Substitutions in a nanobody against a Serratia helix-turn-helix domain

The surface covered by this nanobody was a mostly helical patch on a helix-turn-helix domain from Serratia. A phenylalanine from an early helix and an isoleucine from a later one made it partly hydrophobic, and the later helix also presented two acidic side chains and a glutamine.

Target: MNNDPIGYWRTSKVCNFLEVDRRTIHRWRQGKGVKEPFPEPIQQAFREGNRWIAEDVIAWSQRNIKTQLKVA

Starting nanobody: QVQLQESGGGLVQAGGSLRLSCAASGGTLRLFTLAWFRQAPGKAREFAAGISIVSDSTDYEDSVKGRFTISRDNAKNTMYLQMNSLKPEDTAVYYCAASTNPYIRTVRPESDYDYWGKGTQVTVSS

Structure prediction before any mutation:
Amino acid sequence: MNNDPIGYWRTSKVCNFLEVDRRTIHRWRQGKGVKEPFPEPIQQAFREGNRWIAEDVIAWSQRNIKTQLKVA
Amino acid sequence: QVQLQESGGGLVQAGGSLRLSCAASGGTLRLFTLAWFRQAPGKAREFAAGISIVSDSTDYEDSVKGRFTISRDNAKNTMYLQMNSLKPEDTAVYYCAASTNPYIRTVRPESDYDYWGKGTQVTVSS
Repeated sequence: MNNDPIGYWRTSKVCNFLEVDRRTIHRWRQGKGVKEPFPEPIQQAFREGNRWIAEDVIAWSQRNIKTQLKVA
Repeated sequence: QVQLQESGGGLVQAGGSLRLSCAASGGTLRLFTLAWFRQAPGKAREFAAGISIVSDSTDYEDSVKGRFTISRDNAKNTMYLQMNSLKPEDTAVYYCAASTNPYIRTVRPESDYDYWGKGTQVTVSS
């Protein structure tokens, strides 16, 4: 059962939101391919896995991701 | 700069349906909280429907709940408002809006929205 509070995103949610895989998130955390490194997770990544503050991911994305889509 | 353009407005008889579109350029709608507002003749612009980026939830003004559905198609970078069972009271200019502030808690306040379309007229005849 997922008991995460609203606004705390695990890796799968982050990947889904950004339409990228975990490898891409890993690269972005290292600052690869982006001008600003992806935000660090808020918890130790042991048996619970990583969690991010959703608003920080969204804000980072607004600063670092341009649309690939055109209005048809 | 994000630009928003509404389409799909027009004249429809009461009981009819319309689907409004809001196409975006210069930004990705997936990254914003989104809403539709409407301004009836002689009235202030009012919230109609919204979708929160953080909670993935939708919210509707009471008078449209059950009749209007807000949605988005991320592949087309377009937001929609499906309007069914239209009434003359729904006559208004409809505006799409997007908020760049991911920290807002609700979707209703007009002042939280940074980007606005120019509006599309919907007229519902009796």

Every structure and outcome here was computed, with a prediction model standing in for an assay. Residues are numbered sequentially along each chain, rather than by an antibody scheme.

At the start, CDR1 lay against target F17, S61 and Q62, CDR2 against F17, E55 and I58, and CDR3 along the stretch from E55 to Q62, where the nanobody's R105 formed a salt bridge with target E55. Each round altered the incumbent, the best design up to then, and was judged against it. All substitutions were in the nanobody.

1. The first round combined V54L in CDR2 with T100I in CDR3. V54 had packed against target E55, and T100 had a backbone hydrogen bond with target Q62. The pair was predicted to be deleterious and was dropped. The variant could not be placed reliably on the target. Both substitutions added hydrophobic bulk beside polar residues, but their effects could not be separated.

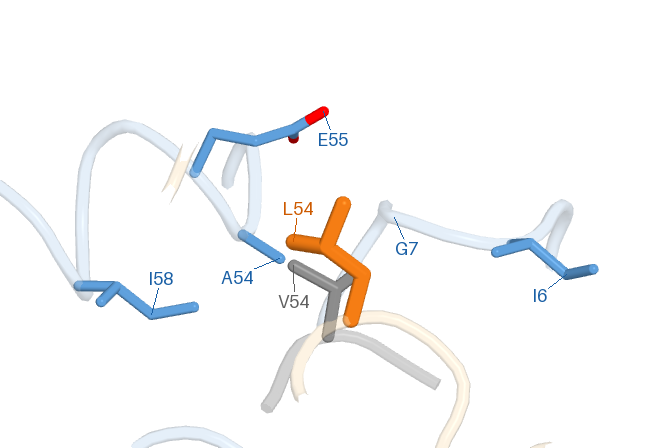
V54L near target A54, E55 and I58, with the old side chain gray, the new one orange and target residues blue, as in all the close-ups. These views use one predicted model apiece and draw its polar contacts as dashes; a bond that most other predictions lack is treated as absent in the text.

2. P102Y replaced a CDR3 proline that rested on target E55, I58 and A59. This was expected to reduce affinity sharply, and no dependable pose emerged. Proline offers a compact nonpolar ring and restrains the backbone, so tyrosine may have both crowded the helix and loosened the loop.

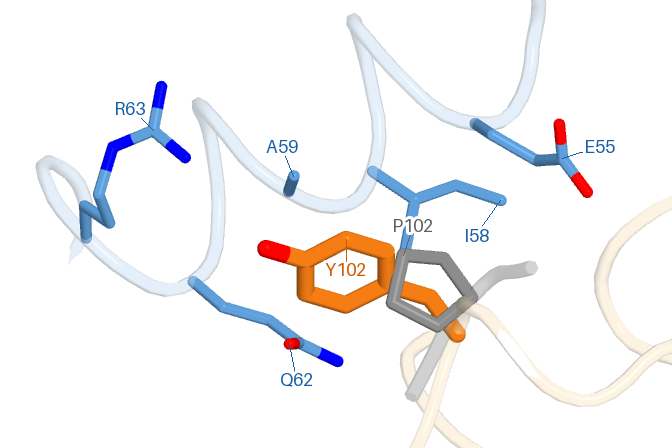
P102Y with target E55, I58, A59 and Q62.

3. In CDR1, L31H changed a leucine that lay against target F17, S61 and Q62 and hydrogen-bonded to Q62 through its backbone. The prediction was deleterious, with the binding mode left uncertain. Histidine keeps the same backbone groups, so the likelier problem was a flat, polar ring where an aliphatic side chain had met the phenylalanine.

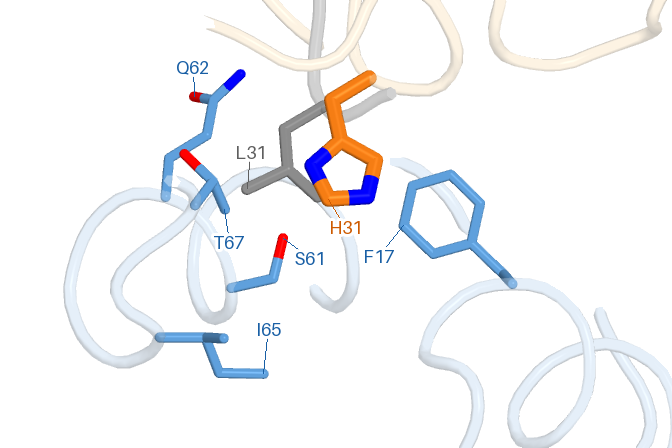
L31H with target F17, S61 and Q62.

4. I53L exchanged one isomer for another in CDR2, where the isoleucine touched target F17 and I58. Expected affinity fell, and the model settled on no convincing complex. Since size and hydrophobicity hardly changed, shape probably mattered: isoleucine branches at the beta carbon, leucine one carbon further out.

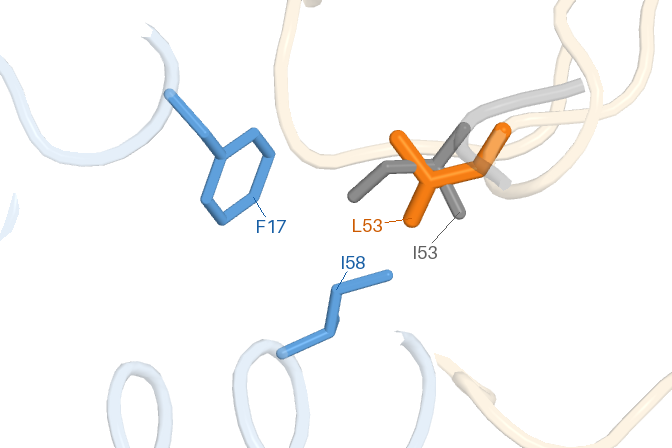
I53L with target F17 and I58.

5. I53D and P102F came together, replacing the isoleucine on target F17 and I58 and the proline on target E55, I58 and A59. They were predicted to be strongly deleterious, and the pose was unresolved. A carboxylate on a hydrophobic patch and a large ring against the helix were both plausible causes, and neither was isolated.

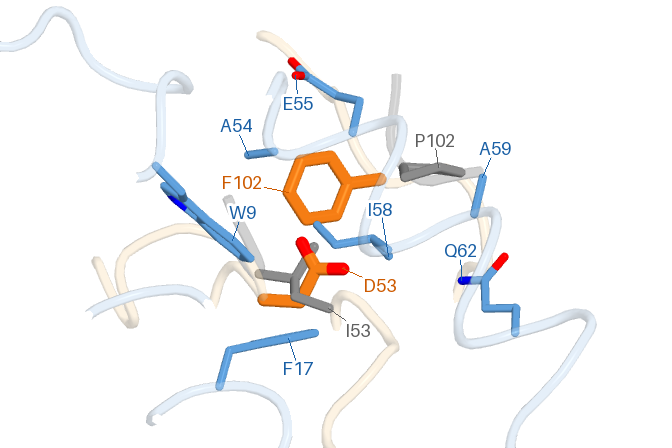
I53D and P102F near target F17, E55, I58 and A59, with the variant laid onto the earlier design's pose.

6. T28S removed a methyl group from a CDR1 residue that only grazed target T67. It was predicted to be neutral, so the starting design remained the incumbent. The serine made no consistent contact with the target, suggesting that the threonine's glancing touch had been worth little.

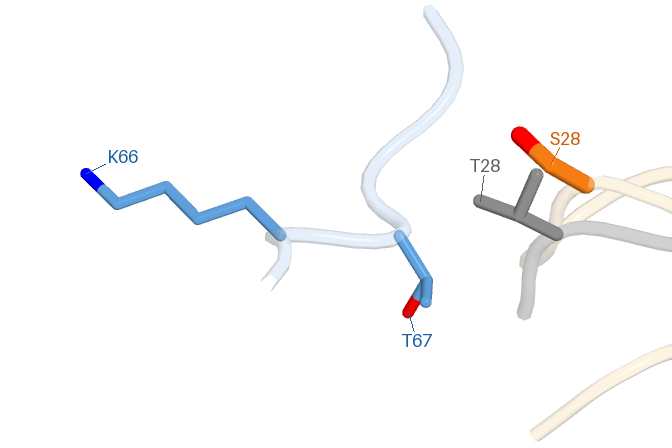
T28S with target K66 and T67.

7. Next door, G27Y replaced a glycine that also just brushed target T67. The substitution was expected to enhance affinity, and the variant became the incumbent. The tyrosine found no lasting partner on the target, so contacts did not explain the gain. Replacing a flexible glycine may have steadied CDR1.

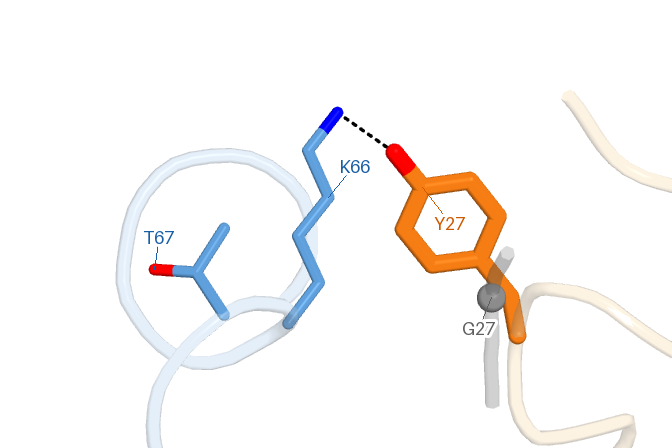
G27Y with target K66 and T67.

8. Y103D altered a CDR3 tyrosine that packed against target E55 and A59 and hydrogen-bonded to target D56. A large loss of affinity was predicted, and the variant had no trustworthy pose. Aspartate gave up the ring and its hydroxyl, and would probably have been repelled by the two acidic target residues.

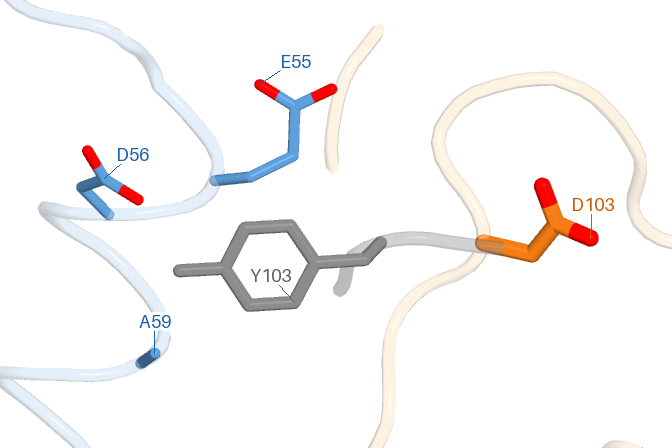
Y103D near target E55, D56 and A59, with the variant laid onto the earlier design's pose.

9. I53E returned to the isoleucine on target F17 and I58. The glutamate was predicted to be highly deleterious, again without a credible complex. This time the acid was tested alone, supporting the inference that a charge costs too much to bury against these nonpolar residues.

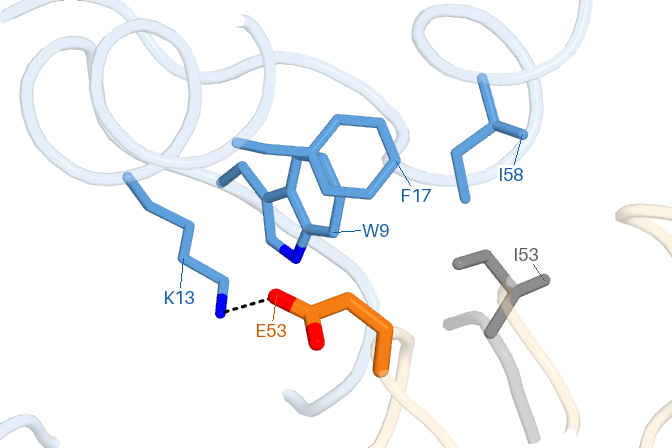
I53E with target W9, K13, F17 and I58.

10. This round paired Y27T in CDR1 with S52D in CDR2, neither old residue having any regular contact with the target. Together they were predicted to be beneficial, and both were carried forward. T27 lightly touched target L69, while D52 made no persistent contact. That offered little explanation, and the round could not assign credit. An indirect effect on loop shape was possible.

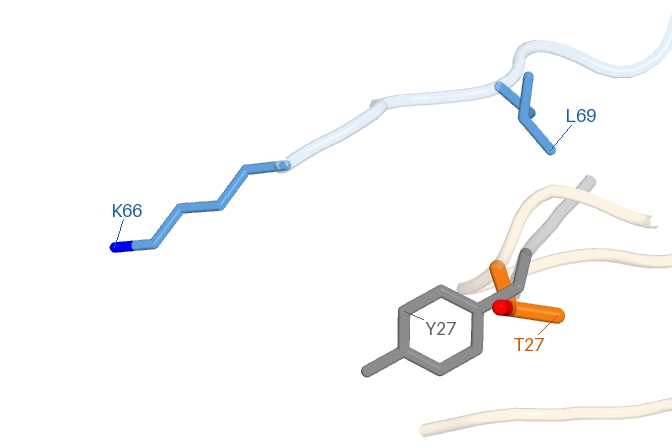
Y27T with target K66 and L69.

11. P102T and Y103L changed adjacent CDR3 residues that between them covered target E55, I58 and A59 and hydrogen-bonded to target D56. Affinity was expected to drop steeply, and no reliable placement was found. The loop lost the proline's restraint and the tyrosine's ring and hydroxyl at once, so either substitution could have been responsible.

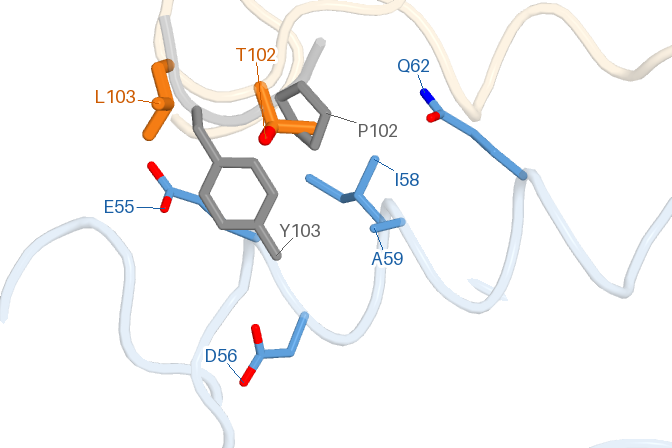
P102T and Y103L with target E55, D56, I58 and A59.

12. I53V shortened the isoleucine against target F17 and I58 by one carbon. Predicted to be beneficial, it gave the new incumbent. V53 kept the contact with I58 but not with F17, and the nanobody's R30 regained its packing on F17, which had lapsed since the start. Valine is nonpolar and beta-branched, a combination that leucine and the acids lacked, and its smaller size may have let CDR1 settle more comfortably.

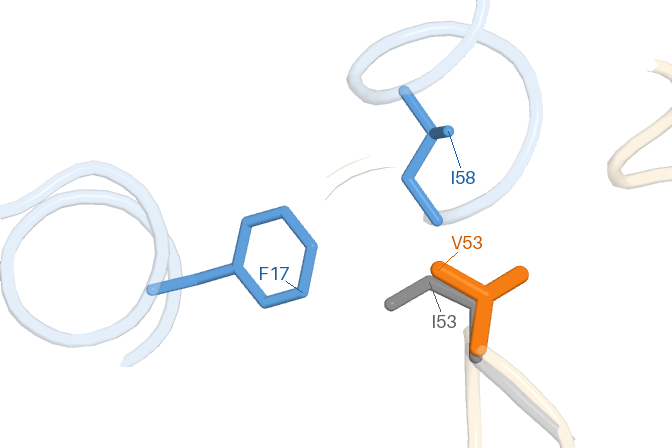
I53V with target F17 and I58.

13. T100N replaced a CDR3 threonine that by now made only marginal contact with target Q62. Expected affinity was essentially unchanged, and the substitution was not kept. The asparagine touched Q62 just as lightly. The salt bridge from nanobody R105 to target E55, absent in the incumbent, reappeared without any evident net benefit.

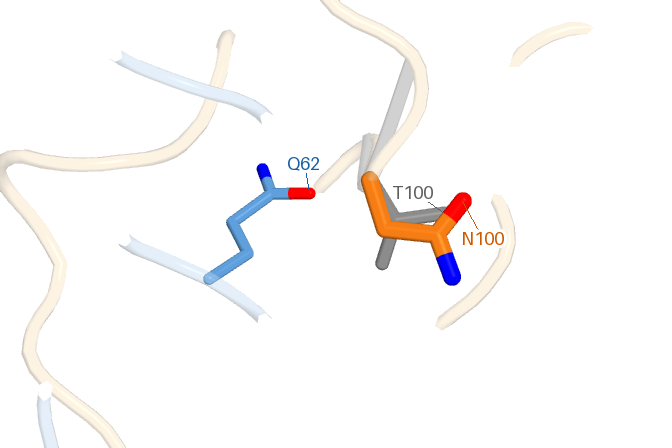
T100N with target Q62.

14. F32L removed the aromatic ring from a CDR1 residue that lay against target Q62. The prediction was severely deleterious, and the pose became uncertain. Hydrophobicity alone was apparently insufficient. The flat ring may have offered a better face to the glutamine, or supported the surrounding loops.

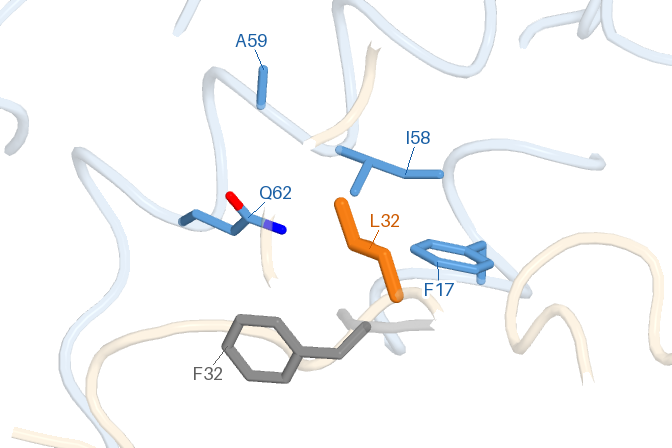
F32L near target F17, I58 and Q62, with the variant laid onto the earlier design's pose.

15. R30N shortened the CDR1 arginine that packed on target F17. This was expected to reduce affinity. The asparagine hydrogen-bonded to the backbone of F17, but the packing was gone. Arginine's long side chain can lie along an aromatic ring, and the new bond seemingly did not make up for losing that.

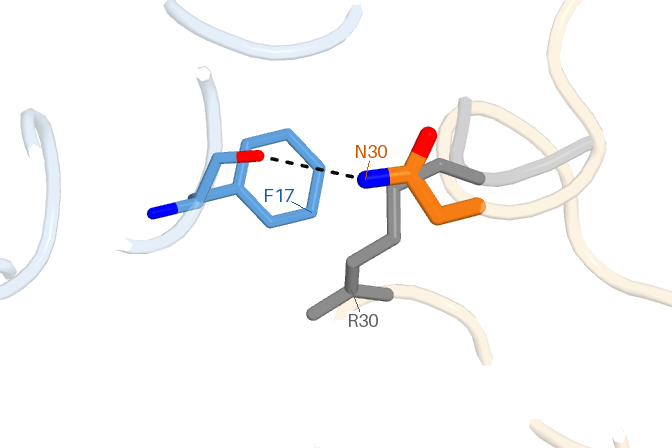
R30N with target F17.

16. F32S put a small polar residue in place of the phenylalanine on target Q62. It was predicted to be strongly deleterious. The nanobody adopted a different pose, in which S32 merely skimmed target Y8. Taken with the leucine result, this suggested that the ring helped hold the original binding mode.

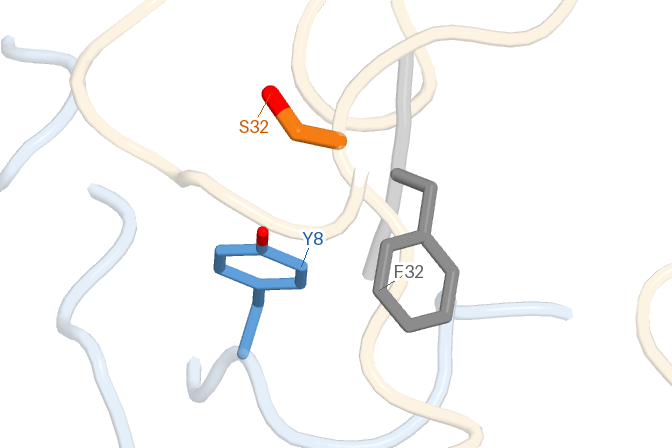
F32S with target Y8, with the old binder laid onto the new pose.

17. V54F enlarged the CDR2 valine, which in the incumbent sat against target A54 and E55. A large reduction in affinity was expected. The phenylalanine retained both contacts and also reached target I6 and G7, so touching more of the target did not help. The ring may have wedged the interface out of its preferred fit, a reading compatible with the leucine in round 1, although that was not tested alone.

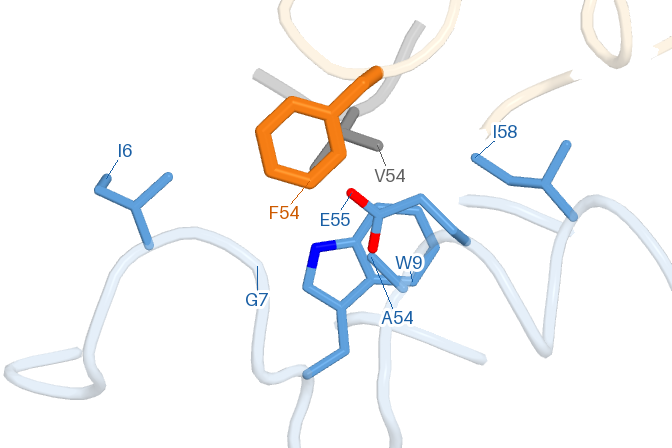
V54F with target I6, G7, A54 and E55.

18. T27Y restored tyrosine where the CDR1 threonine was now just touching target T67. The outcome was predicted to be neutral, and the incumbent stayed. Y27 grazed target Q62 and T67, and the salt bridge between nanobody R105 and target E55 formed again. With threonine and tyrosine about equivalent here, S52D looked the likelier source of the gain in round 10, though it was never made on its own.

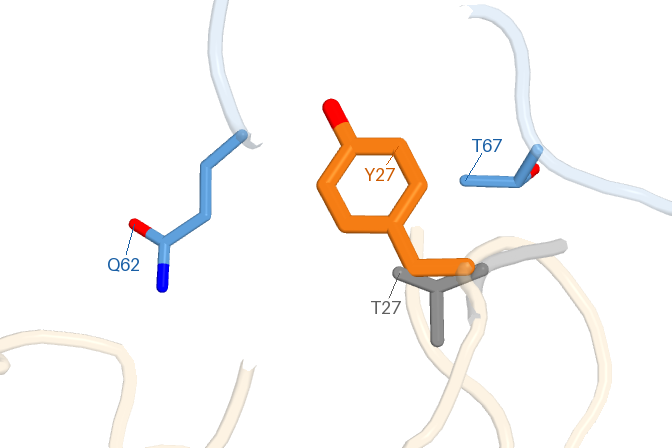
T27Y with target Q62 and T67.

The best design overall came from round 12 and differed from the start by G27T, S52D and I53V. Its predicted affinity was far better than the starting design's, although confidence in the modelled interface was only moderate.

Final nanobody: QVQLQESGGGLVQAGGSLRLSCAASGTTLRLFTLAWFRQAPGKAREFAAGIDVVSDSTDYEDSVKGRFTISRDNAKNTMYLQMNSLKPEDTAVYYCAASTNPYIRTVRPESDYDYWGKGTQVTVSS

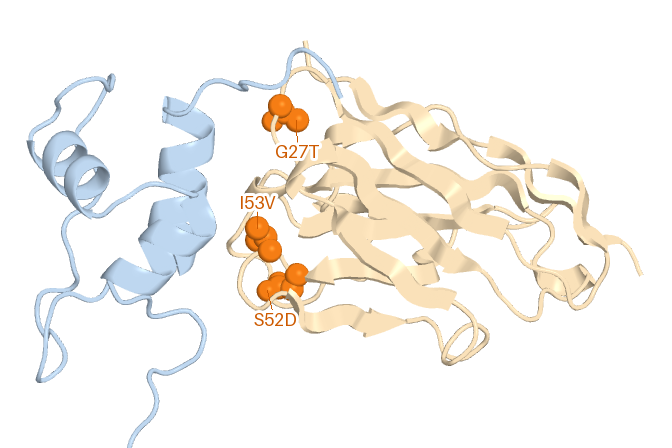
The final complex, with the target pale blue, the nanobody pale orange and the side chains that differ from the start as orange spheres.

The predictions favored a close fit to target F17 and the helical face from A54 to Q62. In CDR1, that meant a long side chain at R30 against target F17, an aliphatic L31 across target F17, S61 and Q62, and an aromatic F32 on target Q62. In CDR2, they preferred a compact, beta-branched hydrophobe at position 53 against target I58, with valine the best tried, and a small V54 against target A54 and E55. In CDR3, they favored keeping P102 against the helix and Y103 for its packing and its hydrogen bond to target D56.

At the rim, nanobody positions 28 and 100 tolerated modest polar changes, position 27 did better with something other than glycine, and aspartate was accepted at 52. The models argued against acids facing the target's hydrophobic patch or its acidic pair, against large rings at nanobody positions 54 and 102, and against removing the ring at 32. An added contact, hydrogen bond or salt bridge was no guarantee of better predicted affinity.